# Mutating a nanobody against a CBM6 domain-containing protein

Our target was a CBM6 domain-containing protein from Melissococcus plutonius.

Target sequence: MQLGADQAYGGSVYQEIQLPKGKYHFCLDKNSLGDLDIAKVIIQDGKRKTYEFSLKEKTNGWQTKEWKDIEITSGKAKIGLYVKSKTGGHYLKIDNLSLTKQTDE

Starting nanobody, numbered sequentially along the chain: EVQLVESGGGLVQPGGSLRLSCAASGFTISFDGMAWFRQAPGKEREGVSGIIVYLDDTYYADSVKGRFTISSDNAKNTVYLQMNSLRPEDTAVYYCARLSQWWGGGNLRPSVDYWGKGTLVTVSS

The two are predicted to dock like this:
């Protein structure tokens, strides 16, 4: 997925999923040119807790990002991407999103 | 579970004003794209205005710029369309919609995952 334009832009995309209650590990691959005004992933545990993760960091190529200890208690999650740039040419590429239940050890 | 209920339509004279409301339930509008579409008799449904509350981002079709204003009230989980300086060509059924994909300047096209039932606006002298 590539997000951007040659002019100012903004937008969002999201997906709702059903999943077992538990702790989760969220991963994605990103390639960011930087200089975005807003770049976030938001994970909503139903209507309960909301988790926000910044994607603003420039990567100069593909890098994997991960976040742990995301608690889902409602049996569903909504994963959304939110991007805004006041100027053109600041693209964000996202791939290989996963939300995986953490193993109890 | 997701429901969108429009209200505020009616008959109005040219130059008049109406305020449409879209009450949302089953989700919180704060993180979603919300839009108004309209469909006149014999025409395809067209986008009128949109808002992404989290980004403080709004969109208006050229035909309504300066006359229509989209807004939201997060506490009431409601989106509004203030329609001023109404013209006969604004006559249509107006639909509230939730967007699953963004609208405005970016490289993605809008996508609707839920539609309201519609409210009729008639502008006639």
């Amino acid at each position: 997925m590539q997000l951007g334009a040659d002019q100012a832009y903004g937008g969002s995309v999201y997906q709702e999923i059903q999943l077992p209650k538990g702790k989760y590990h969220f991963c994605l691959d990103k390639n960011s040119l930087g200089d975005l005004d807003i770049a976030k992933v938001i994970i909503q545990d139903g209507k309960r807790k909301t988790y926000e993760f910044s994607l603003k960091e420039k990567t100069n190529g593909w890098q994997t990002k991960e976040w742990k200890d995301i608690e889902i208690t409602s049996g569903k999650a909504k994963i959304g991407l939110y991007v805004k740039s006041k100027t053109g040419g600041h693209y964000l590429k996202i791939d290989n999103l996963s939300l995986t239940k953490q193993t109890d050890e | 579970e997701v429901q969108l209920v429009e209200s505020g339509g009616g008959l109005v004279q040219p130059g008049g004003s109406l305020r449409l409301s879209c009450a949302a339930s089953g989700f919180t509008i704060s993180f979603d794209g919300m839009a108004w579409f309209r469909q006149a008799p014999g025409k395809e449904r067209e986008g009128v205005s949109g808002i992404i509350v989290y980004l403080d981002d709004t969109y208006y079709a050229d035909s309504v710029k300066g006359r229509f204003t989209i807004s939201s009230d997060n506490a009431k989980n409601t989106v509004y369309l203030q329609m001023n300086s109404l013209r006969p060509e604004d006559t249509a059924v107006y639909y509230c919609a939730r967007l699953s994909q963004w609208w405005g300047g970016g490289n993605l096209r809008p996508s609707v995952d839920y539609w309201g039932k519609g409210t009729l606006v008639t502008v006639s002298s």

Every structure and every verdict on binding here was predicted from a computed model of the interface, and none was measured.

## Gly105→His

Let's begin in the nanobody's CDR3 loop, where Gly105→His ranked about the same as the starting design. The glycine had only brushed the target's Ala5, Gln7, Ala8 and Tyr9, whereas histidine settled against Tyr9. Elsewhere, the binder's Gly33 gained a backbone hydrogen bond to target Tyr14, while its Arg98 and Asn107 lost hydrogen bonds to target Tyr14 and Gly4, respectively. Gains and losses may have cancelled, and the mutation was not kept.

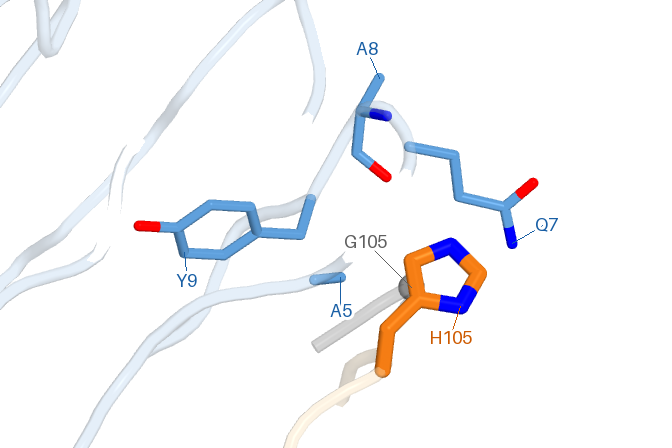
Gly105→His beside target Ala5, Gln7, Ala8 and Tyr9, with the old residue in gray, the new side chain in orange and the target's residues in blue. Here and below, any dashes link polar atoms that lie close in one sampled model; some don't hold up in repeat predictions, and the text doesn't count them.

## Tyr54→Trp + Leu55→Tyr

Over in CDR2, Tyr54→Trp + Leu55→Tyr ranked worse. Tyr54 had hydrogen-bonded to the target's Lys40 and Glu52 and rested against Lys40, Ile42 and Tyr82. Leu55 had lain against target Gly10, Gly11, Ile38 and Lys84. The variant could not be placed reliably on the target, so we had no new contacts to inspect. Enlarging both neighbors at once may have crowded this patch, and the starting design stayed.

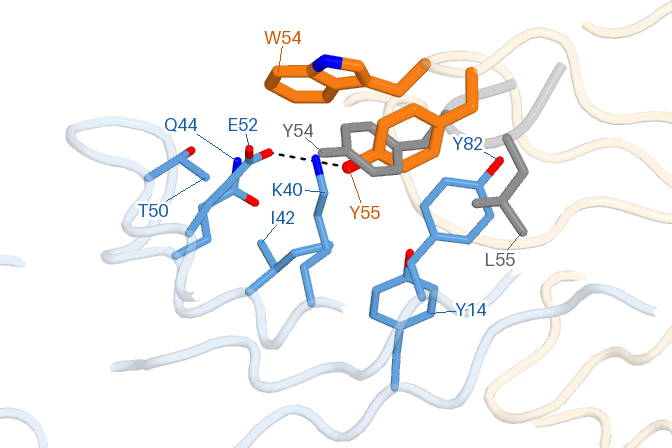
Tyr54→Trp + Leu55→Tyr, with target residues including Lys40, Ile42, Glu52 and Tyr82.

## Leu55→Phe + Ser100→Lys

Pairing CDR2 with CDR3, Leu55→Phe + Ser100→Lys was disfavored by the calculation. Leu55 had occupied the patch around target Ile38, and Ser100 had made a backbone-to-backbone hydrogen bond with target Tyr14. Again, no trustworthy binding geometry emerged. A long, charged lysine might fit poorly where two backbones meet, but this variant could not separate the mutations. Neither was carried forward.

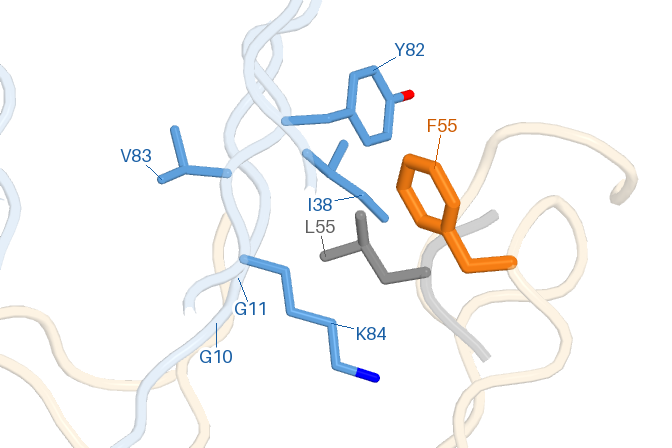
Leu55→Phe near target Gly10, Gly11, Ile38, Tyr82, Val83 and Lys84.

## Gly104→Tyr

With Gly104→Tyr in CDR3, predicted affinity rose. Glycine had only skimmed the target's Tyr9 and Gly10. Tyrosine lay against both, and its backbone hydrogen-bonded to that of Gly10. A target glycine leaves the backbone exposed, which plausibly offered a flat seat for the ring.

Notice that the neighbors adjusted too. The binder's Trp103 took over from Trp102 against target Leu3 and Gly10, its Ile52 reached target Ser12, and its Leu55 lost touch with target Gly10. This became the best design so far.

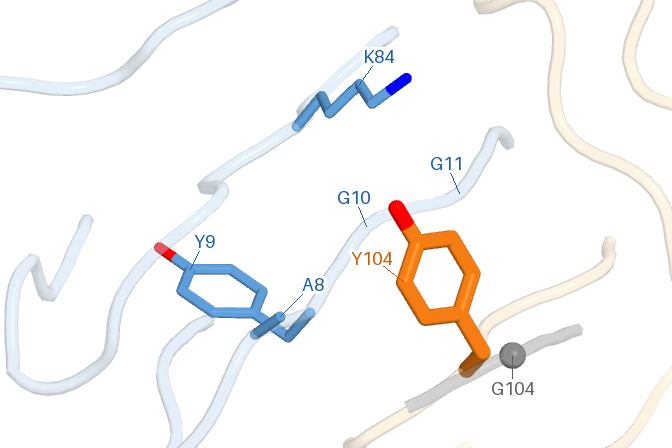
Gly104→Tyr with target Ala8, Tyr9, Gly10, Gly11 and Lys84.

## Arg98→Trp

The next CDR3 variant, Arg98→Trp, was expected to be a weaker binder. Arginine had leaned on target Tyr14, hydrogen-bonded to it and formed a salt bridge with target Glu16, although it also sat near the target's positive Lys78. Tryptophan held no lasting contact with the target. Losing those interactions apparently outweighed both any relief from repulsion and a new backbone hydrogen bond from binder Gly105 to target Gln7. Arg98 stayed.

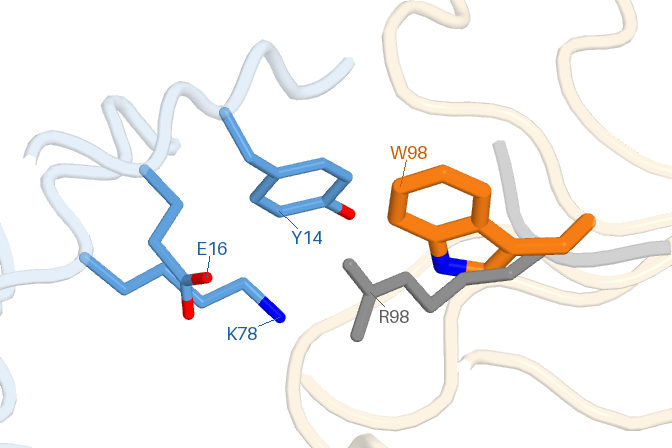
Arg98→Trp alongside target Tyr14, Glu16 and Lys78.

## Tyr54→Leu

Back in CDR2, Tyr54→Leu left predicted affinity essentially unchanged. Leucine still touched the target's Lys40 and Tyr82, but gave up the contact with Ile42 and the hydrogen bonds to Lys40 and Glu52. Why so little cost? Perhaps those bonds were worth little, since surface polar groups can bond to water instead. The best design so far retained tyrosine.

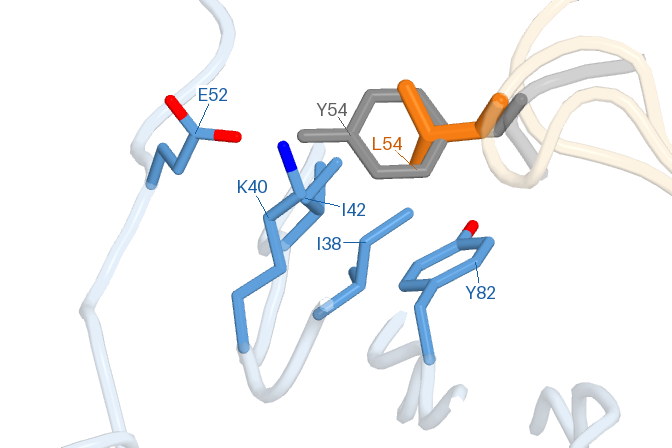
Tyr54→Leu among target Ile38, Lys40, Ile42, Glu52 and Tyr82.

## Asp56→Asn

Further along CDR2, Asp56→Asn made no real difference to the ranking. Both side chains only grazed target Lys84, so removing the negative charge broke no salt bridge. The mutation was left behind.

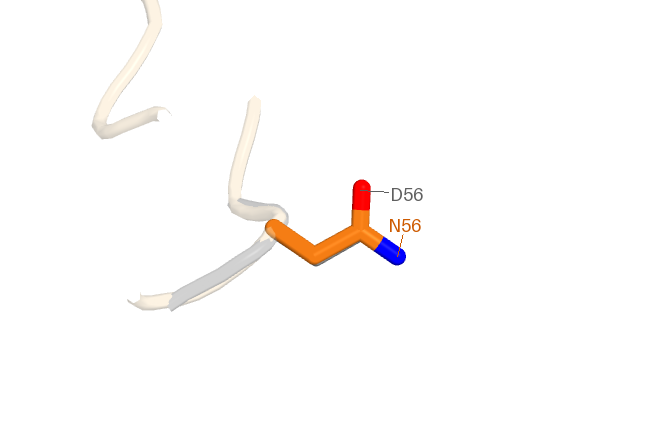
Asp56→Asn, with no target residue close enough to be drawn.

## Leu99→Lys

Predicted affinity fell with Leu99→Lys in CDR3. Either residue made only glancing contact with target Tyr14, so the contacts did not explain the result. One possibility is that leucine supported the loop's own shape in a way that a charged side chain could not. Leu99 remained.

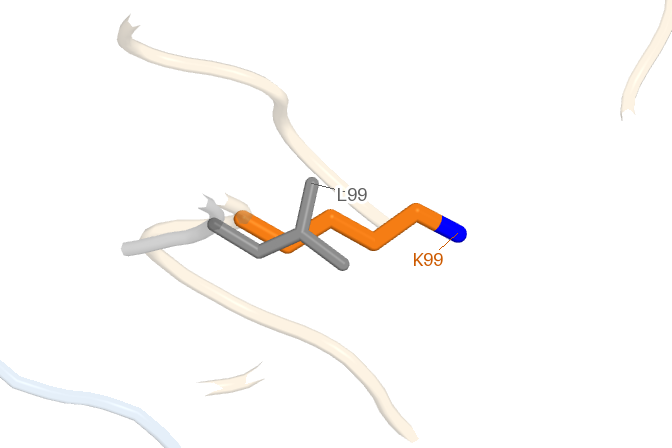
Leu99→Lys, with no target residue near enough to appear.

## Trp103→Phe

Trp103→Phe, also in CDR3, ranked level with the best design so far. Tryptophan had covered the target's Leu3, Val13, Leu81 and Val83, along with the stretch from Gly10 to Ser12. Phenylalanine no longer reached Gly10 or Leu81 but held the rest. A smaller aromatic ring therefore seemed sufficient for this largely hydrophobic patch, though tryptophan was carried forward.

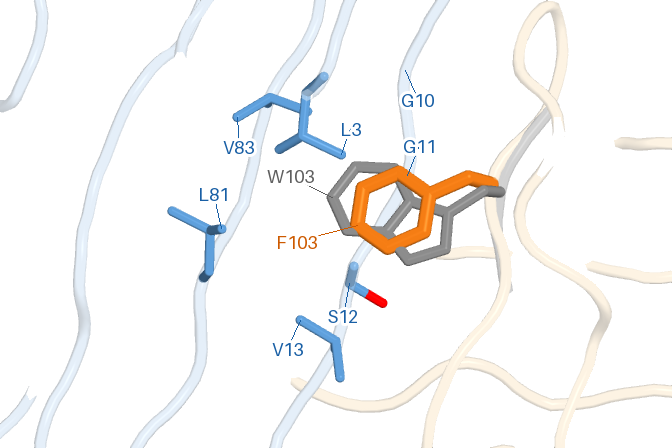
Trp103→Phe with target residues including Leu3, Val13, Leu81 and Val83.

## Tyr54→Leu + Tyr104→Gly

The calculation disfavored Tyr54→Leu + Tyr104→Gly. Leucine again lost the hydrogen bonds to target Lys40 and Glu52. Glycine kept the backbone hydrogen bond to target Gly10, but the ring's contacts with target Tyr9 and Gly10 were gone. Remember that Tyr54→Leu alone had been neutral. That pointed to position 104, and suggested that the ring supplied something the backbone bond alone did not. Both tyrosines stayed.

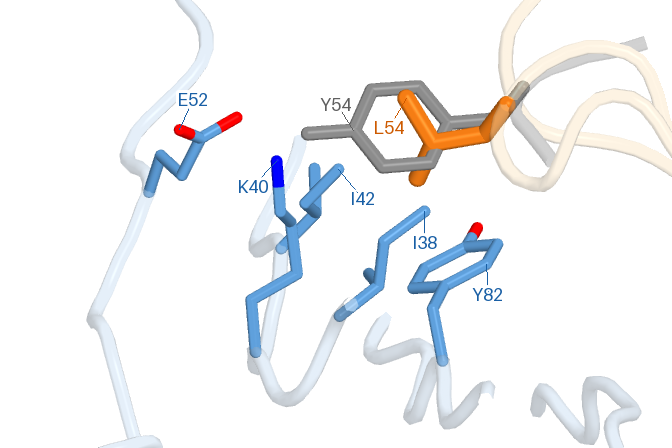
Tyr54→Leu near target Ile38, Lys40, Ile42, Glu52 and Tyr82.

## Gly105→Pro

Now we return to position 105 in CDR3, where Gly105→Pro ranked better. In place of glycine's fleeting contacts, proline nestled against the target's Ala5, Gln7 and Tyr9, although binder Ile52 slipped away from target Ser12. Histidine had also reached Tyr9 without any benefit, so proline's advantage may have come from its compact fit or from its ring stiffening the loop. This variant became the best design so far.

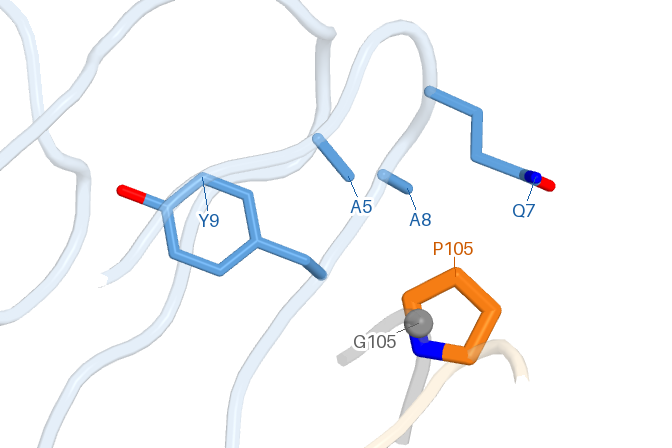
Gly105→Pro beside target Ala5, Gln7, Ala8 and Tyr9.

## Ile52→His + Trp102→Tyr

Ile52→His + Trp102→Tyr, in CDR2 and CDR3, was favored by the calculation. Isoleucine had rested on target Gly11, whereas histidine hydrogen-bonded to target Ser12 and lay against target Tyr82. Its polar, aromatic ring seemed well suited to a site offering both a hydroxyl and another ring. At position 102, tyrosine preserved the backbone pairing with target Ser12.

Elsewhere, binder Tyr54 reached target Ile38 but lost its hydrogen bond to Glu52, binder Phe31 left target Gln44 and Thr50, and binder Asp113 came near the target's similarly charged Glu16. Both mutations were carried forward.

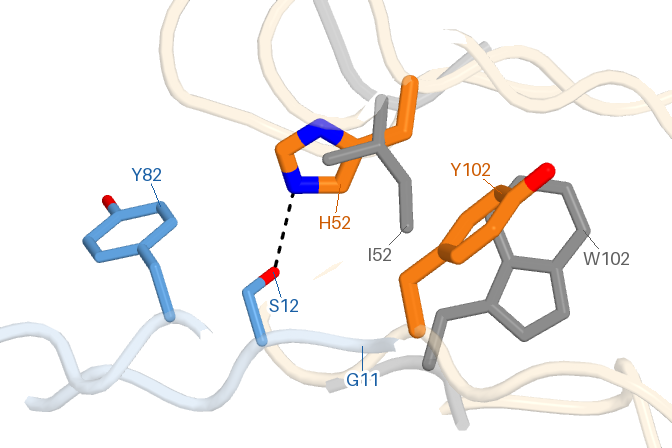
Ile52→His + Trp102→Tyr with target Gly11, Ser12 and Tyr82.

## Tyr102→Trp

The reversal Tyr102→Trp ranked about the same. The backbone hydrogen bond to target Ser12 persisted, although binder Trp103 lost contact with target Gly10 and Val83. This helped us read the previous pair: with either ring serving at position 102, His52 was the likely source of that gain. Tyr102 stayed.

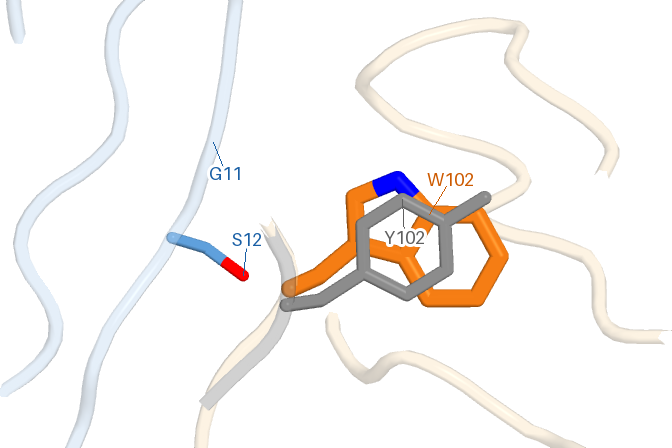
Tyr102→Trp next to target Gly11 and Ser12.

## Leu55→Asn + Trp103→Gln + Asp113→Tyr

Spanning CDR2 and CDR3, Leu55→Asn + Trp103→Gln + Asp113→Tyr ranked far worse. Leu55 had touched target Gly11 and made a backbone hydrogen bond to target Lys84. Trp103 had covered the patch around target Leu3, Val13 and Val83, and Asp113 had hydrogen-bonded to target Tyr14.

The variant had no dependable placement on the target and was dropped. Putting polar glutamine on that hydrophobic patch was a plausible cause, but none of these mutations was tested alone.

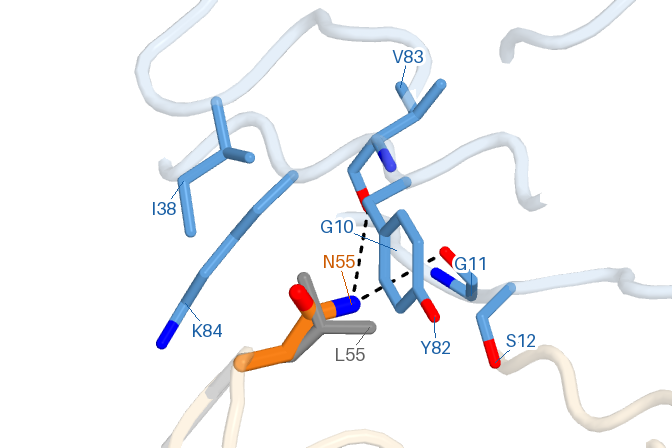
Leu55→Asn with target residues including Gly11, Ile38, Tyr82 and Lys84.

## Phe31→Tyr

In CDR1, predicted affinity held steady with Phe31→Tyr. Tyrosine kept the contact with target Ile42 and the backbone hydrogen bond to target Tyr82, but no longer rested against Tyr82. The added hydroxyl found no evident partner, and phenylalanine was retained.

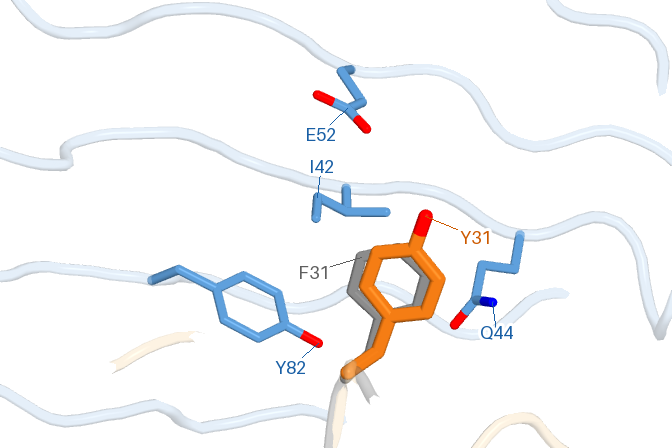
Phe31→Tyr near target Ile42, Gln44, Glu52 and Tyr82.

## Leu55→Phe + Ser100→Thr + Asn107→Pro

The variant Leu55→Phe + Ser100→Thr + Asn107→Pro was expected to be a stronger binder. In CDR2, phenylalanine gave up leucine's backbone hydrogen bond to target Lys84, but spread beyond target Gly11 onto Ile38, Tyr82 and Lys84. In CDR3, threonine kept serine's backbone pairing and close contact with target Tyr14, while neither residue at position 107 engaged the target consistently.

Around them, binder Phe31 regained target Gln44, and binder Tyr104 exchanged target Tyr9 for Gly11. The binder's Asp32 and Tyr54 lost contact with target Tyr14 and Ile38, respectively.

The broader reach of Phe55 was a tempting explanation, but threonine or proline could have helped by shaping CDR3. Phe55 had also appeared in the disfavored pair with Lys100, which cast suspicion on the lysine, although the surrounding design had changed since then. All three mutations were kept.

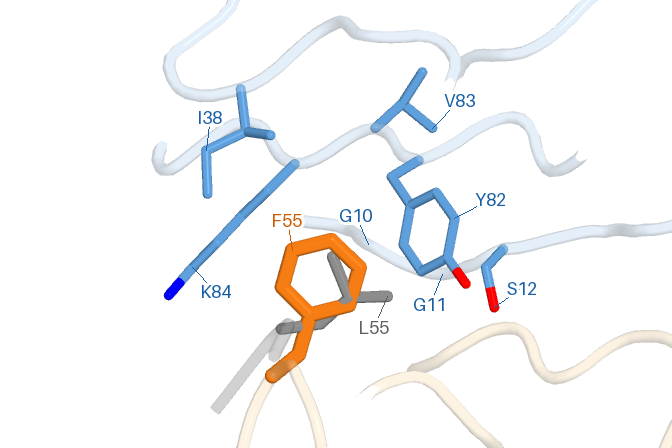
Leu55→Phe with target residues including Gly11, Ile38, Tyr82 and Lys84.

## The final design and what the predictions favored

That last variant was the best overall, and it ranked far better than the start. It carried Ile52→His + Leu55→Phe + Ser100→Thr + Trp102→Tyr + Gly104→Tyr + Gly105→Pro + Asn107→Pro, and its interface was predicted with confidence.

Final sequence: EVQLVESGGGLVQPGGSLRLSCAASGFTISFDGMAWFRQAPGKEREGVSGIHVYFDDTYYADSVKGRFTISSDNAKNTVYLQMNSLRPEDTAVYYCARLTQYWYPGPLRPSVDYWGKGTLVTVSS

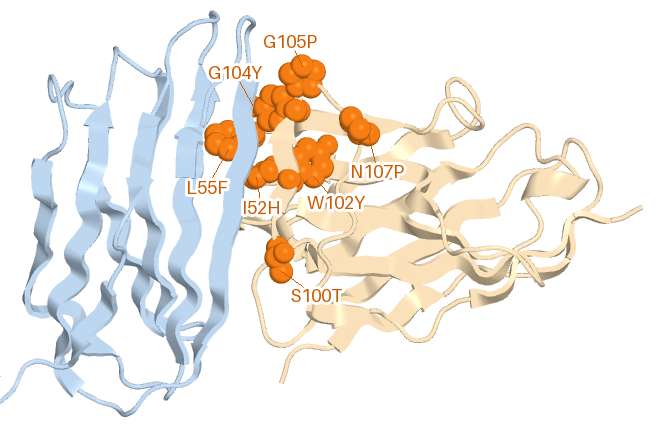
The whole final complex, with the target in pale blue, the binder in pale orange and the side chains that differ from the start as orange spheres.

So what did this target want? The predictions favored a CDR3 running along the target strand from Gly10 to Tyr14, held by backbone hydrogen bonds from binder positions 100, 102 and 104. Serine or threonine suited 100, and tyrosine or tryptophan suited 102. Tryptophan or phenylalanine at 103 covered the target's Leu3, Val13 and Val83, while tyrosine at 104 and proline at 105 each outranked glycine. At the polar end, binder Arg98 and Asp113 held target Tyr14, and salt bridges joined binder Arg98 to target Glu16 and binder Asp32 to target Lys78.

Around target Tyr82, the favored design placed a hydrogen-bonding histidine at binder position 52 and a hydrophobic phenylalanine at 55. Position 31 accepted phenylalanine or tyrosine, and 54 accepted tyrosine or leucine.

The predictions argued against replacing the binder's Arg98 with tryptophan, putting lysine at 99 or stripping the ring from 104. Less certainly, because these came only in combinations, they disfavored lysine at 100, enlarging 54 and 55 together, and making 55 and 103 polar while replacing Asp113.